Sequence changes in a nanobody directed at a DUF4154 protein

The target is a DUF4154 domain-containing protein from Holophagaceae. Its site combines helical surfaces with neighbouring strands and loops, including the end of the chain.

Target sequence: MRFTRFALPCLLSVLPLAGGELPVEAQAKFIKILAISAGSPGRLACNDPAVMAQLAKMGFTHDPAAKVAWAANEGEVRSLKAPGRLIICGKLELLMAGGSAAIVDESGKPSIYLSMLNLSNTGVTLSDAVLKIAKRL

Starting nanobody (VHH) sequence: EVQLVESGGGLVQAGESLRLSCAASGSTLKISEMGWYRQPPGKQREGVAAILSSGRTIYAESVKGRFAISKANAKNTVYLQMNSLRPEDTAVYYCKVKVGDVDYWGQGTQVTVSS

In silico complex, binder last:
């Protein structure tokens, strides 16, 4: 007989706190929805190779001058900031740093959060469909 | 109509603590989110801390580990405990509450941290 009964600790320590990140494929689907809503179909500024690879499958091209950008961290939120640019993030905390929208995993379900303060500062208008499904912060 | 009463601001020395309070009142309040924002001199208003409808708290990186947001649901009150204050924390602090789809803002309380 064996004693393989000690394999439980890993499962108990995995909690998605502080606005967990979506898998990159799901992330890209919501980035596409937001980019189209913002009037930037097929184009965004994105320096994350994994995210960009998924978006390329959906017909998106990296454009450093696009109206929409993906920021992976606080430094990118600041460096990608530009007049009229919507900044999409994968963490809620980045909305505090100036991100316009965050796409997060909430208890196994994807959610879109909008910082209404930061969104208004961009002057970007999102579609009514997005505004209805997004949570406003 | 929702009314917000902020208190607890003032002048303190660097390293000291302050506790801000914001009490929301009005008929039939169903507050989904509560938060604290600040406007430093000459800068845009920025986020400090929030409690989301899920109960999750989020913080600006610059205050994480020093500030703590909490609430007393029975009182419709949100608090901001500010420890280890720095001169760069000097700002007008605003509370915000969300009722339905509408944001309500307090009139602000000044926090000044001298070196």
């Amino acid at each position: 007989m064996r004693f393989t009964r000690f394999a439980l600790p890993c499962l108990l320590s995995v909690l998605p706190l502080a606005g967990g990140e979506l898998p990159v494929e799901a992330q890209a689907k919501f980035i596409k929805i937001l980019a189209i809503s913002a009037g930037s179909p097929g184009r965004l500024a994105c320096n994350d190779p994994a995210v960009m690879a998924q978006l390329a499958k959906m017909g998106f091209t990296h454009d450093p001058a696009a109206k929409v950008a993906w920021a992976a961290n606080e430094g990118e939120v600041r460096s990608l900031k530009a007049p009229g640019r919507l900044i999409i993030c994968g963490k809620l905390e980045l909305l505090m740093a100036g991100g316009s929208a965050a796409i997060v995993d909430e208890s196994g379900k994807p959610s879109i959060y909008l910082s209404m303060l930061n969104l208004s500062n961009t002057g970007v208008t999102l579609s009514d469909a997005v505004l209805k499904i997004a949570k406003r912060l | 109509e929702v009314q917000l009463v902020e208190s607890g601001g003032g002048l303190v020395q660097a390293g000291e603590s302050l506790r801000l309070s914001c009490a929301a009142s009005g008929s039939t309040l169903k507050i989904s989110e509560m938060g604290w924002y600040r406007q430093p001199p000459g800068k845009q208003r920025e986020g400090v801390a929030a409690i989301l409808s899920s109960g999750r708290t989020i913080y600006a990186e610059s205050v994480k580990g020093r500030f703590a947001i909490s609430k007393a649901n029975a009182k419709n009150t949100v608090y901001l405990q500010m420890n280890s204050l720095r001169p760069e924390d000097t700002a007008v602090y605003y509370c915000k509450v969300k009722v339905g789809d509408v944001d309500y803002w307090g009139q602000g309380t000044q926090v000044t941290v001298s070196s």

Numbering runs sequentially along each chain and follows no antibody scheme. At the start, the binder's framework residues Tyr37 and Arg45 rest against target Leu117. In its CDR2 loop, Arg56 meets target Leu92, and Ile58 meets target Leu92 and Met96, while framework Ala60 also touches Met96.

All structures and binding effects here are computed predictions, with no experimental measurement behind them. Each mutant is made from the best design so far, the incumbent, and compared with it. Every swap is in the binder.

What does p.Leu52Phe in CDR2 do to the starting design?

Result: The mutant is a poorer predicted binder. Leu52 only grazes target Leu92 and Leu137, whereas the phenyl ring lies against target Tyr113 and Leu137. Binder Glu33, Lys96 and Lys98 also gain contacts with Leu137. These additions do not explain the setback, and they show that more contact need not mean a better design.

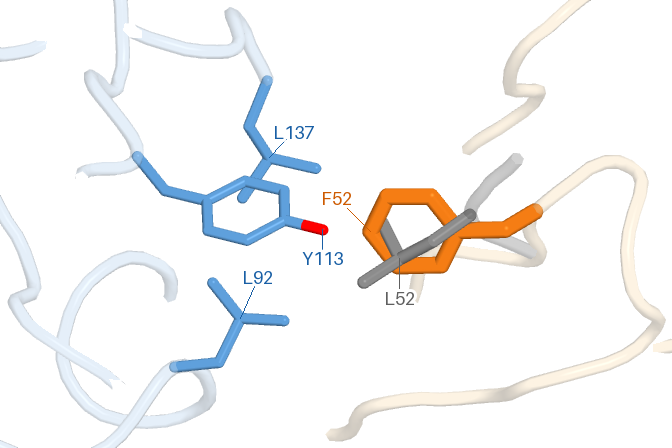
The p.Leu52Phe swap, with the old side chain in gray, the new one in orange, and target Leu92, Tyr113 and Leu137 in blue. Dashes in these pictures mark polar contacts in a single prediction; the text counts only contacts that most of the models share.

How do p.Lys98Thr and p.Asp101Ser, both in CDR3, fare together?

Result: The pair is far superior by the score and becomes the incumbent. Lys98 hardly reaches target Arg136, and Asp101 has no lasting contact. Now Thr98 nestles against Arg136, and Ser101 hydrogen-bonds to it through the binder's backbone. Binder Ile58 also gains target Glu93, and binder Lys96 forms a hydrogen bond to the backbone of target Leu137. Removing a positive charge beside an arginine plausibly helps, but this mutant cannot separate the two swaps.

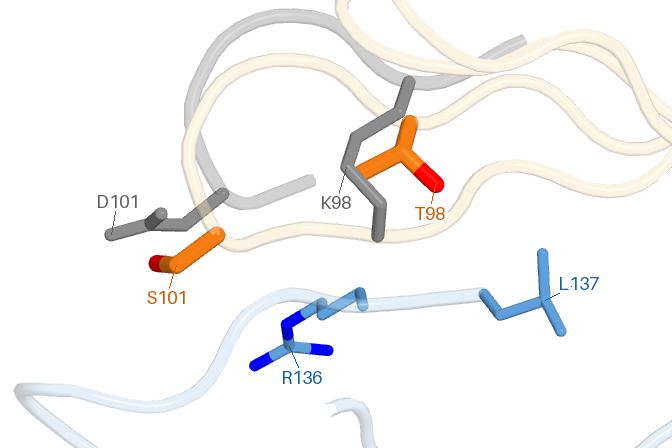
The p.Lys98Thr and p.Asp101Ser swaps beside target Arg136 and Leu137.

What follows from p.Arg56Ile in CDR2?

Result: Binding is less likely, by the model, so Arg56 stays. The arginine forms a salt bridge with target Glu93, while isoleucine instead touches target Leu17 and Ala18. The new nonpolar contacts apparently fail to repay the lost charge pair.

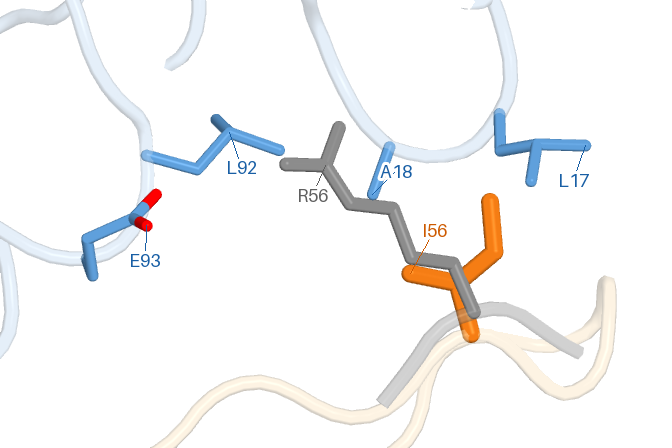
The p.Arg56Ile swap with target Leu17, Ala18, Leu92 and Glu93.

How does p.Ala50Gly, also in CDR2, compare?

Result: It is inferior by the score. Alanine brushes target Met96 and Leu137, and glycine keeps only the faint contact with Met96. Losing the methyl group may leave a small gap or loosen the binder's backbone.

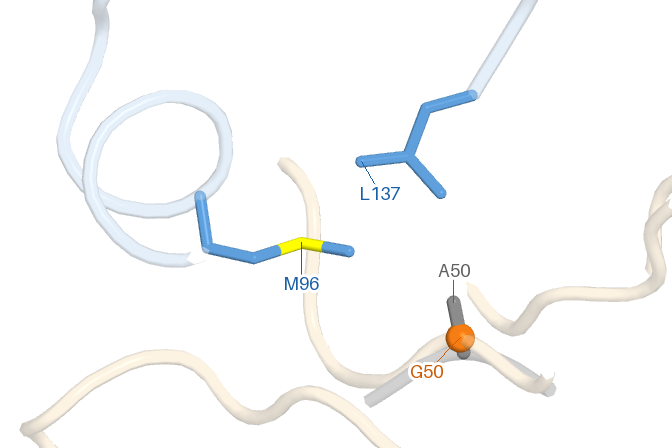
The p.Ala50Gly swap near target Met96 and Leu137.

What does p.Leu52Phe do with Thr98 and Ser101 in place?

Result: This mutant is a far poorer predicted binder. Leucine's light touches on target Leu92, Tyr113 and Leu137 give way to closer packing against the last two. The rigid ring may be awkward to accommodate, though the contacts alone show no penalty.

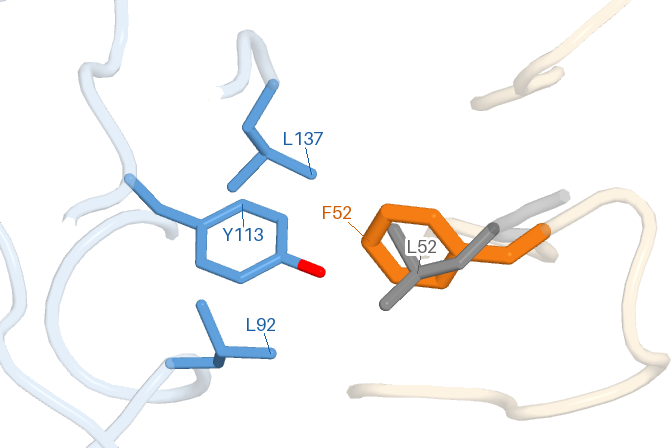
The p.Leu52Phe swap among target Leu92, Tyr113 and Leu137.

What happens when p.Glu33Trp in CDR1 accompanies p.Ser101Tyr in CDR3?

Result: By the model, the mutant is far less likely to bind. Tryptophan lies against target Leu137, as glutamate does. Tyrosine keeps the backbone hydrogen bond to target Arg136 and adds packing there. Extra bulk or the lost negative charge could be responsible, and neither swap can be singled out.

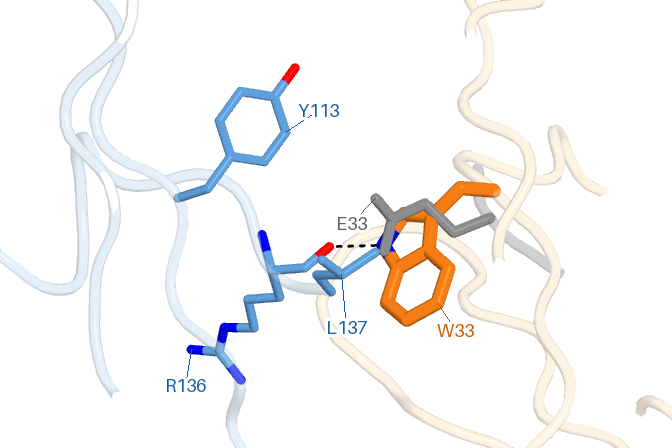
The p.Glu33Trp swap with target Tyr113, Arg136 and Leu137.

How does the combination of p.Ala50Glu and p.Ser101Phe perform?

Result: It is far inferior by the score. Glu50 presses on target Leu137, which alanine only skims, and Phe101 adds packing on target Arg136 while retaining the backbone hydrogen bond. Binder Leu52 gains Leu137, but binder Ile58 loses target Glu93. A carboxylate beside a leucine may be costly to strip of water, although the aromatic swap could also contribute.

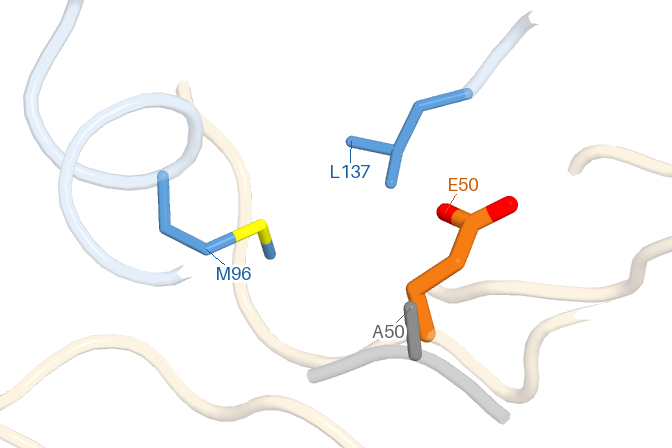
The p.Ala50Glu swap beside target Met96 and Leu137.

What is the effect of p.Lys96Asn in CDR3?

Result: A far poorer predicted binder emerges. Lys96 donates a hydrogen bond to the backbone of target Leu137, whereas asparagine makes no persistent target contact. Leu137 ends the chain, so a long, positive side chain probably suits both the distance and the terminal negative charge.

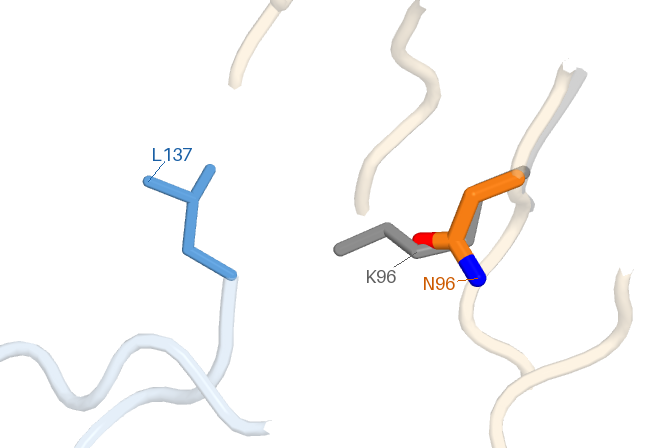
The p.Lys96Asn swap and target Leu137.

Where does p.Tyr59Trp in CDR2 leave the design?

Result: The mutant is inferior by the score and is set aside. Either ring makes only glancing contact with target Glu93 and Met96, so the interface offers no clear explanation.

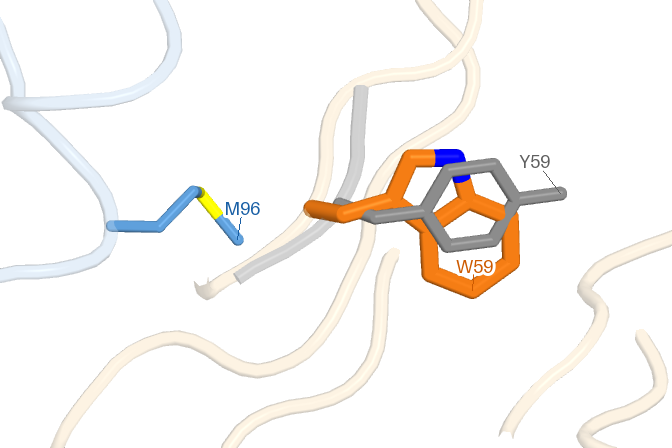
The p.Tyr59Trp swap near target Met96.

What comes of p.Ile58Val, one position earlier?

Result: The mutant is a better predicted binder and takes over as incumbent. Ile58 sits against target Leu92, Glu93 and Leu137. Valine keeps the first two and trades Leu137 for Met96, while binder Ala50 now settles against Leu137. Being one carbon smaller yet still branched and nonpolar, valine may let the surfaces fit more closely.

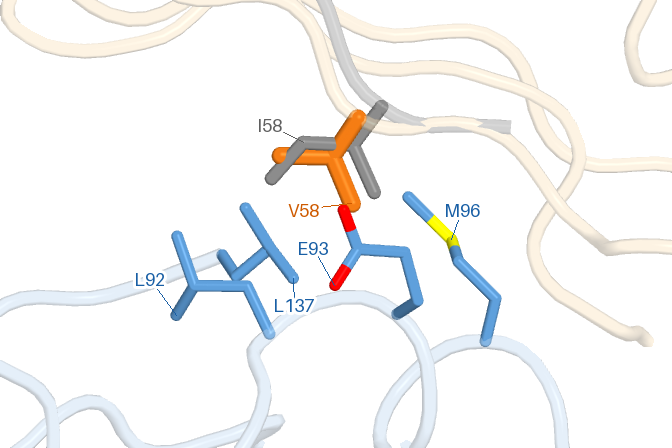
The p.Ile58Val swap with target Leu92, Glu93, Met96 and Leu137.

How does p.Leu52Phe behave alongside Val58?

Result: Binding becomes far less likely, by the model. Leu52 already rests on target Tyr113, and phenylalanine adds target Leu137. Binder Arg56 gains a salt bridge to target Glu106 but leaves target Leu92. Binder Ala50 loses Leu137, and binder Asp103 loses its salt bridge to target Arg136. The ring seems to win its contact at the expense of others.

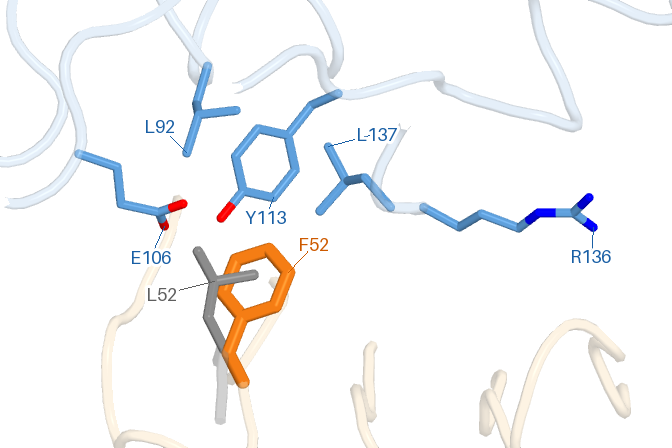
The p.Leu52Phe swap with target Leu92, Glu106, Tyr113, Arg136 and Leu137.

What do p.Leu52Asp and p.Ser101Pro do together?

Result: The pair is far inferior by the score. Aspartate gives up leucine's packing on target Tyr113 and finds no stable replacement, while proline preserves the backbone hydrogen bond to target Arg136. Lost nonpolar contact is a plausible cause, but proline may also strain CDR3.

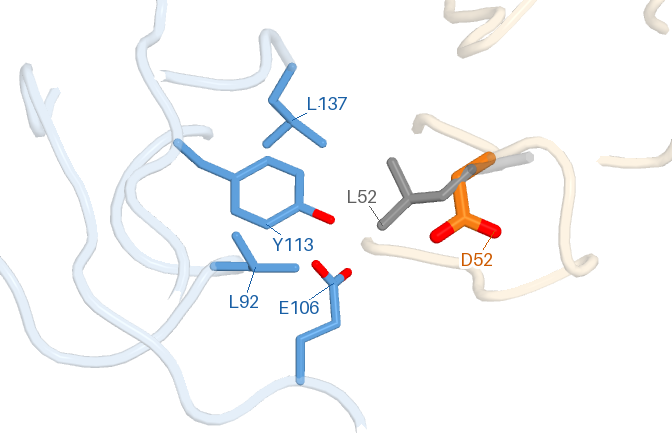
The p.Leu52Asp swap with target Leu92, Glu106, Tyr113 and Leu137.

What if p.Thr98Lys alone restores the starting residue there?

Result: The mutant is a far poorer predicted binder. Thr98 lies against target Arg136, but with lysine the complex has no reliable predicted arrangement, so its contacts cannot be read. This single swap shows that threonine matters in the incumbent, and it is consistent with repulsion between lysine and Arg136.

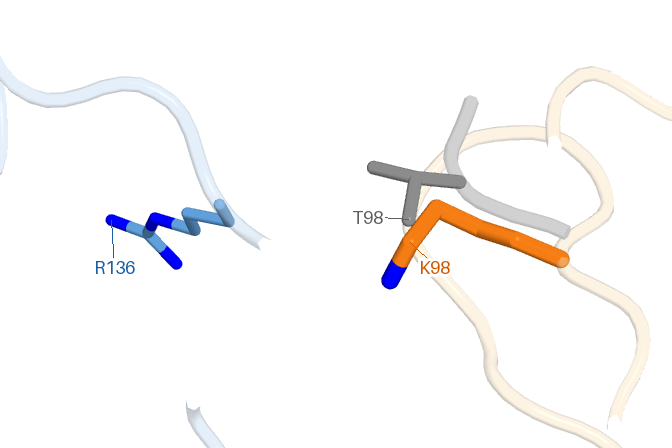
The p.Thr98Lys swap and target Arg136.

How does p.Val58Tyr fare when paired with p.Ser101Asp?

Result: By the model, this mutant is far less likely to bind. In the incumbent, Val58 touches target Leu92, Glu93 and Met96, and Ser101 hydrogen-bonds to target Arg136. The mutant cannot be placed on the target with confidence. Crowding by tyrosine is one possibility, but the aspartate's share is unknown.

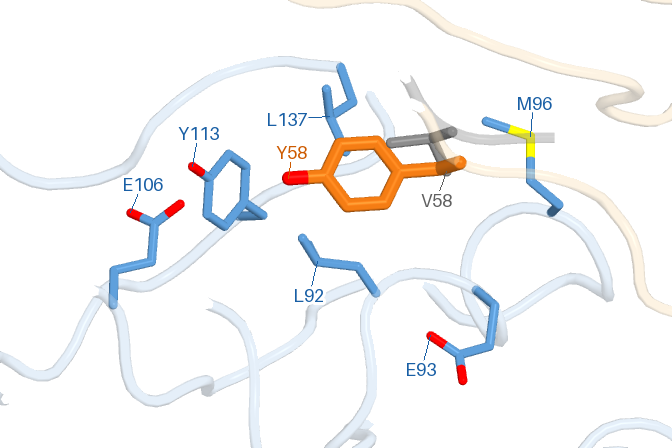
The p.Val58Tyr swap with target residues including Leu92, Glu93 and Met96.

What does p.Asp103Glu in CDR3 bring?

Result: It is superior by the score and is carried forward. Aspartate forms a salt bridge with target Arg136, whereas glutamate packs against both Arg136 and target Met116. Binder Ser101 loses its backbone hydrogen bond to Arg136. The extra methylene may supply enough reach and nonpolar surface to outweigh the lost polar contacts.

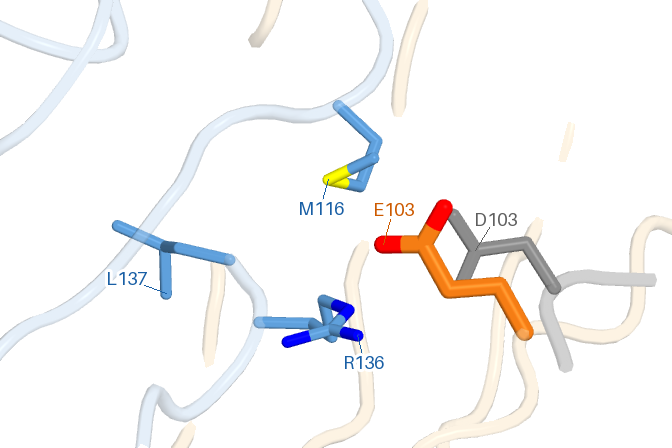
The p.Asp103Glu swap with target Met116, Arg136 and Leu137.

How do the adjacent swaps p.Val58Pro and p.Tyr59Phe compare with this incumbent?

Result: They give a poorer predicted binder. Proline retains valine's contacts with target Leu92, Glu93 and Met96, and residue 59 remains peripheral. Binder Glu33 and Leu52 gain target Leu137, and binder Arg56 gains target Glu106, but binder Ala50 loses Leu137 and binder Glu103 loses target Arg136. Those losses may outweigh the gains, though neither swap is tested alone.

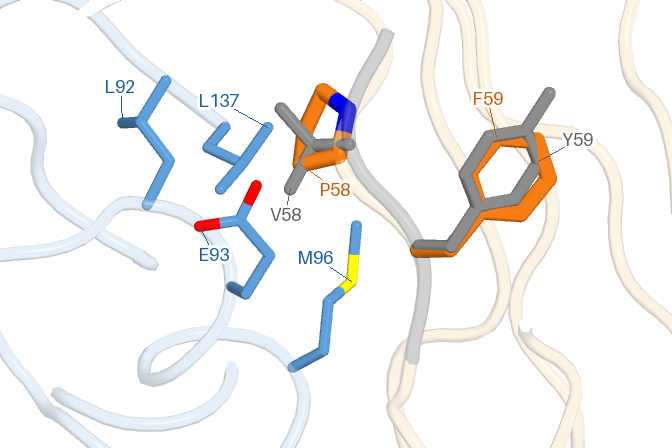
The p.Val58Pro and p.Tyr59Phe swaps with target Leu92, Glu93, Met96 and Leu137.

The best design overall carries p.Ile58Val, p.Lys98Thr, p.Asp101Ser and p.Asp103Glu. It is a far better predicted binder than the start, and its interface is modelled with confidence.

Final sequence: EVQLVESGGGLVQAGESLRLSCAASGSTLKISEMGWYRQPPGKQREGVAAILSSGRTVYAESVKGRFAISKANAKNTVYLQMNSLRPEDTAVYYCKVTVGSVEYWGQGTQVTVSS

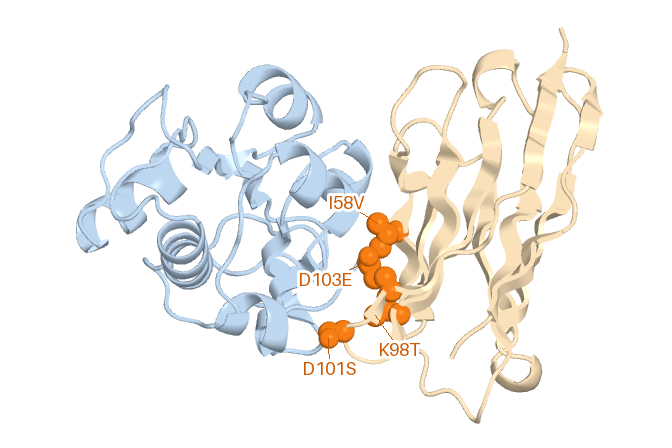
The whole final complex, with the target in pale blue, the binder in pale orange and the side chains that differ from the start as orange spheres.

At the target's tail, the predictions favor a long, positive binder Lys96 reaching the Leu137 backbone, a small, neutral Thr98 beside Arg136, and Glu103 spanning Arg136 and Met116. Binder Tyr37 also hydrogen-bonds to the Leu137 backbone, and Ala50 supplies a methyl group against that residue. On the target's helices, they favor a compact binder Val58 against Leu92, Glu93 and Met96, with binder Arg56 pairing with Glu93 and binder Arg45 resting on Leu117. Target Tyr113 is met by binder Glu33 and an aliphatic Leu52.

In the binder, the predictions disfavor phenylalanine at 52, lysine at 98, asparagine at 96, isoleucine at 56, glycine at 50 and tryptophan at 59. Aromatic residues at 33, 58 or 101, acids at 50 or 52, and proline at 58 or 101 also look unpromising, though that evidence comes only from paired swaps.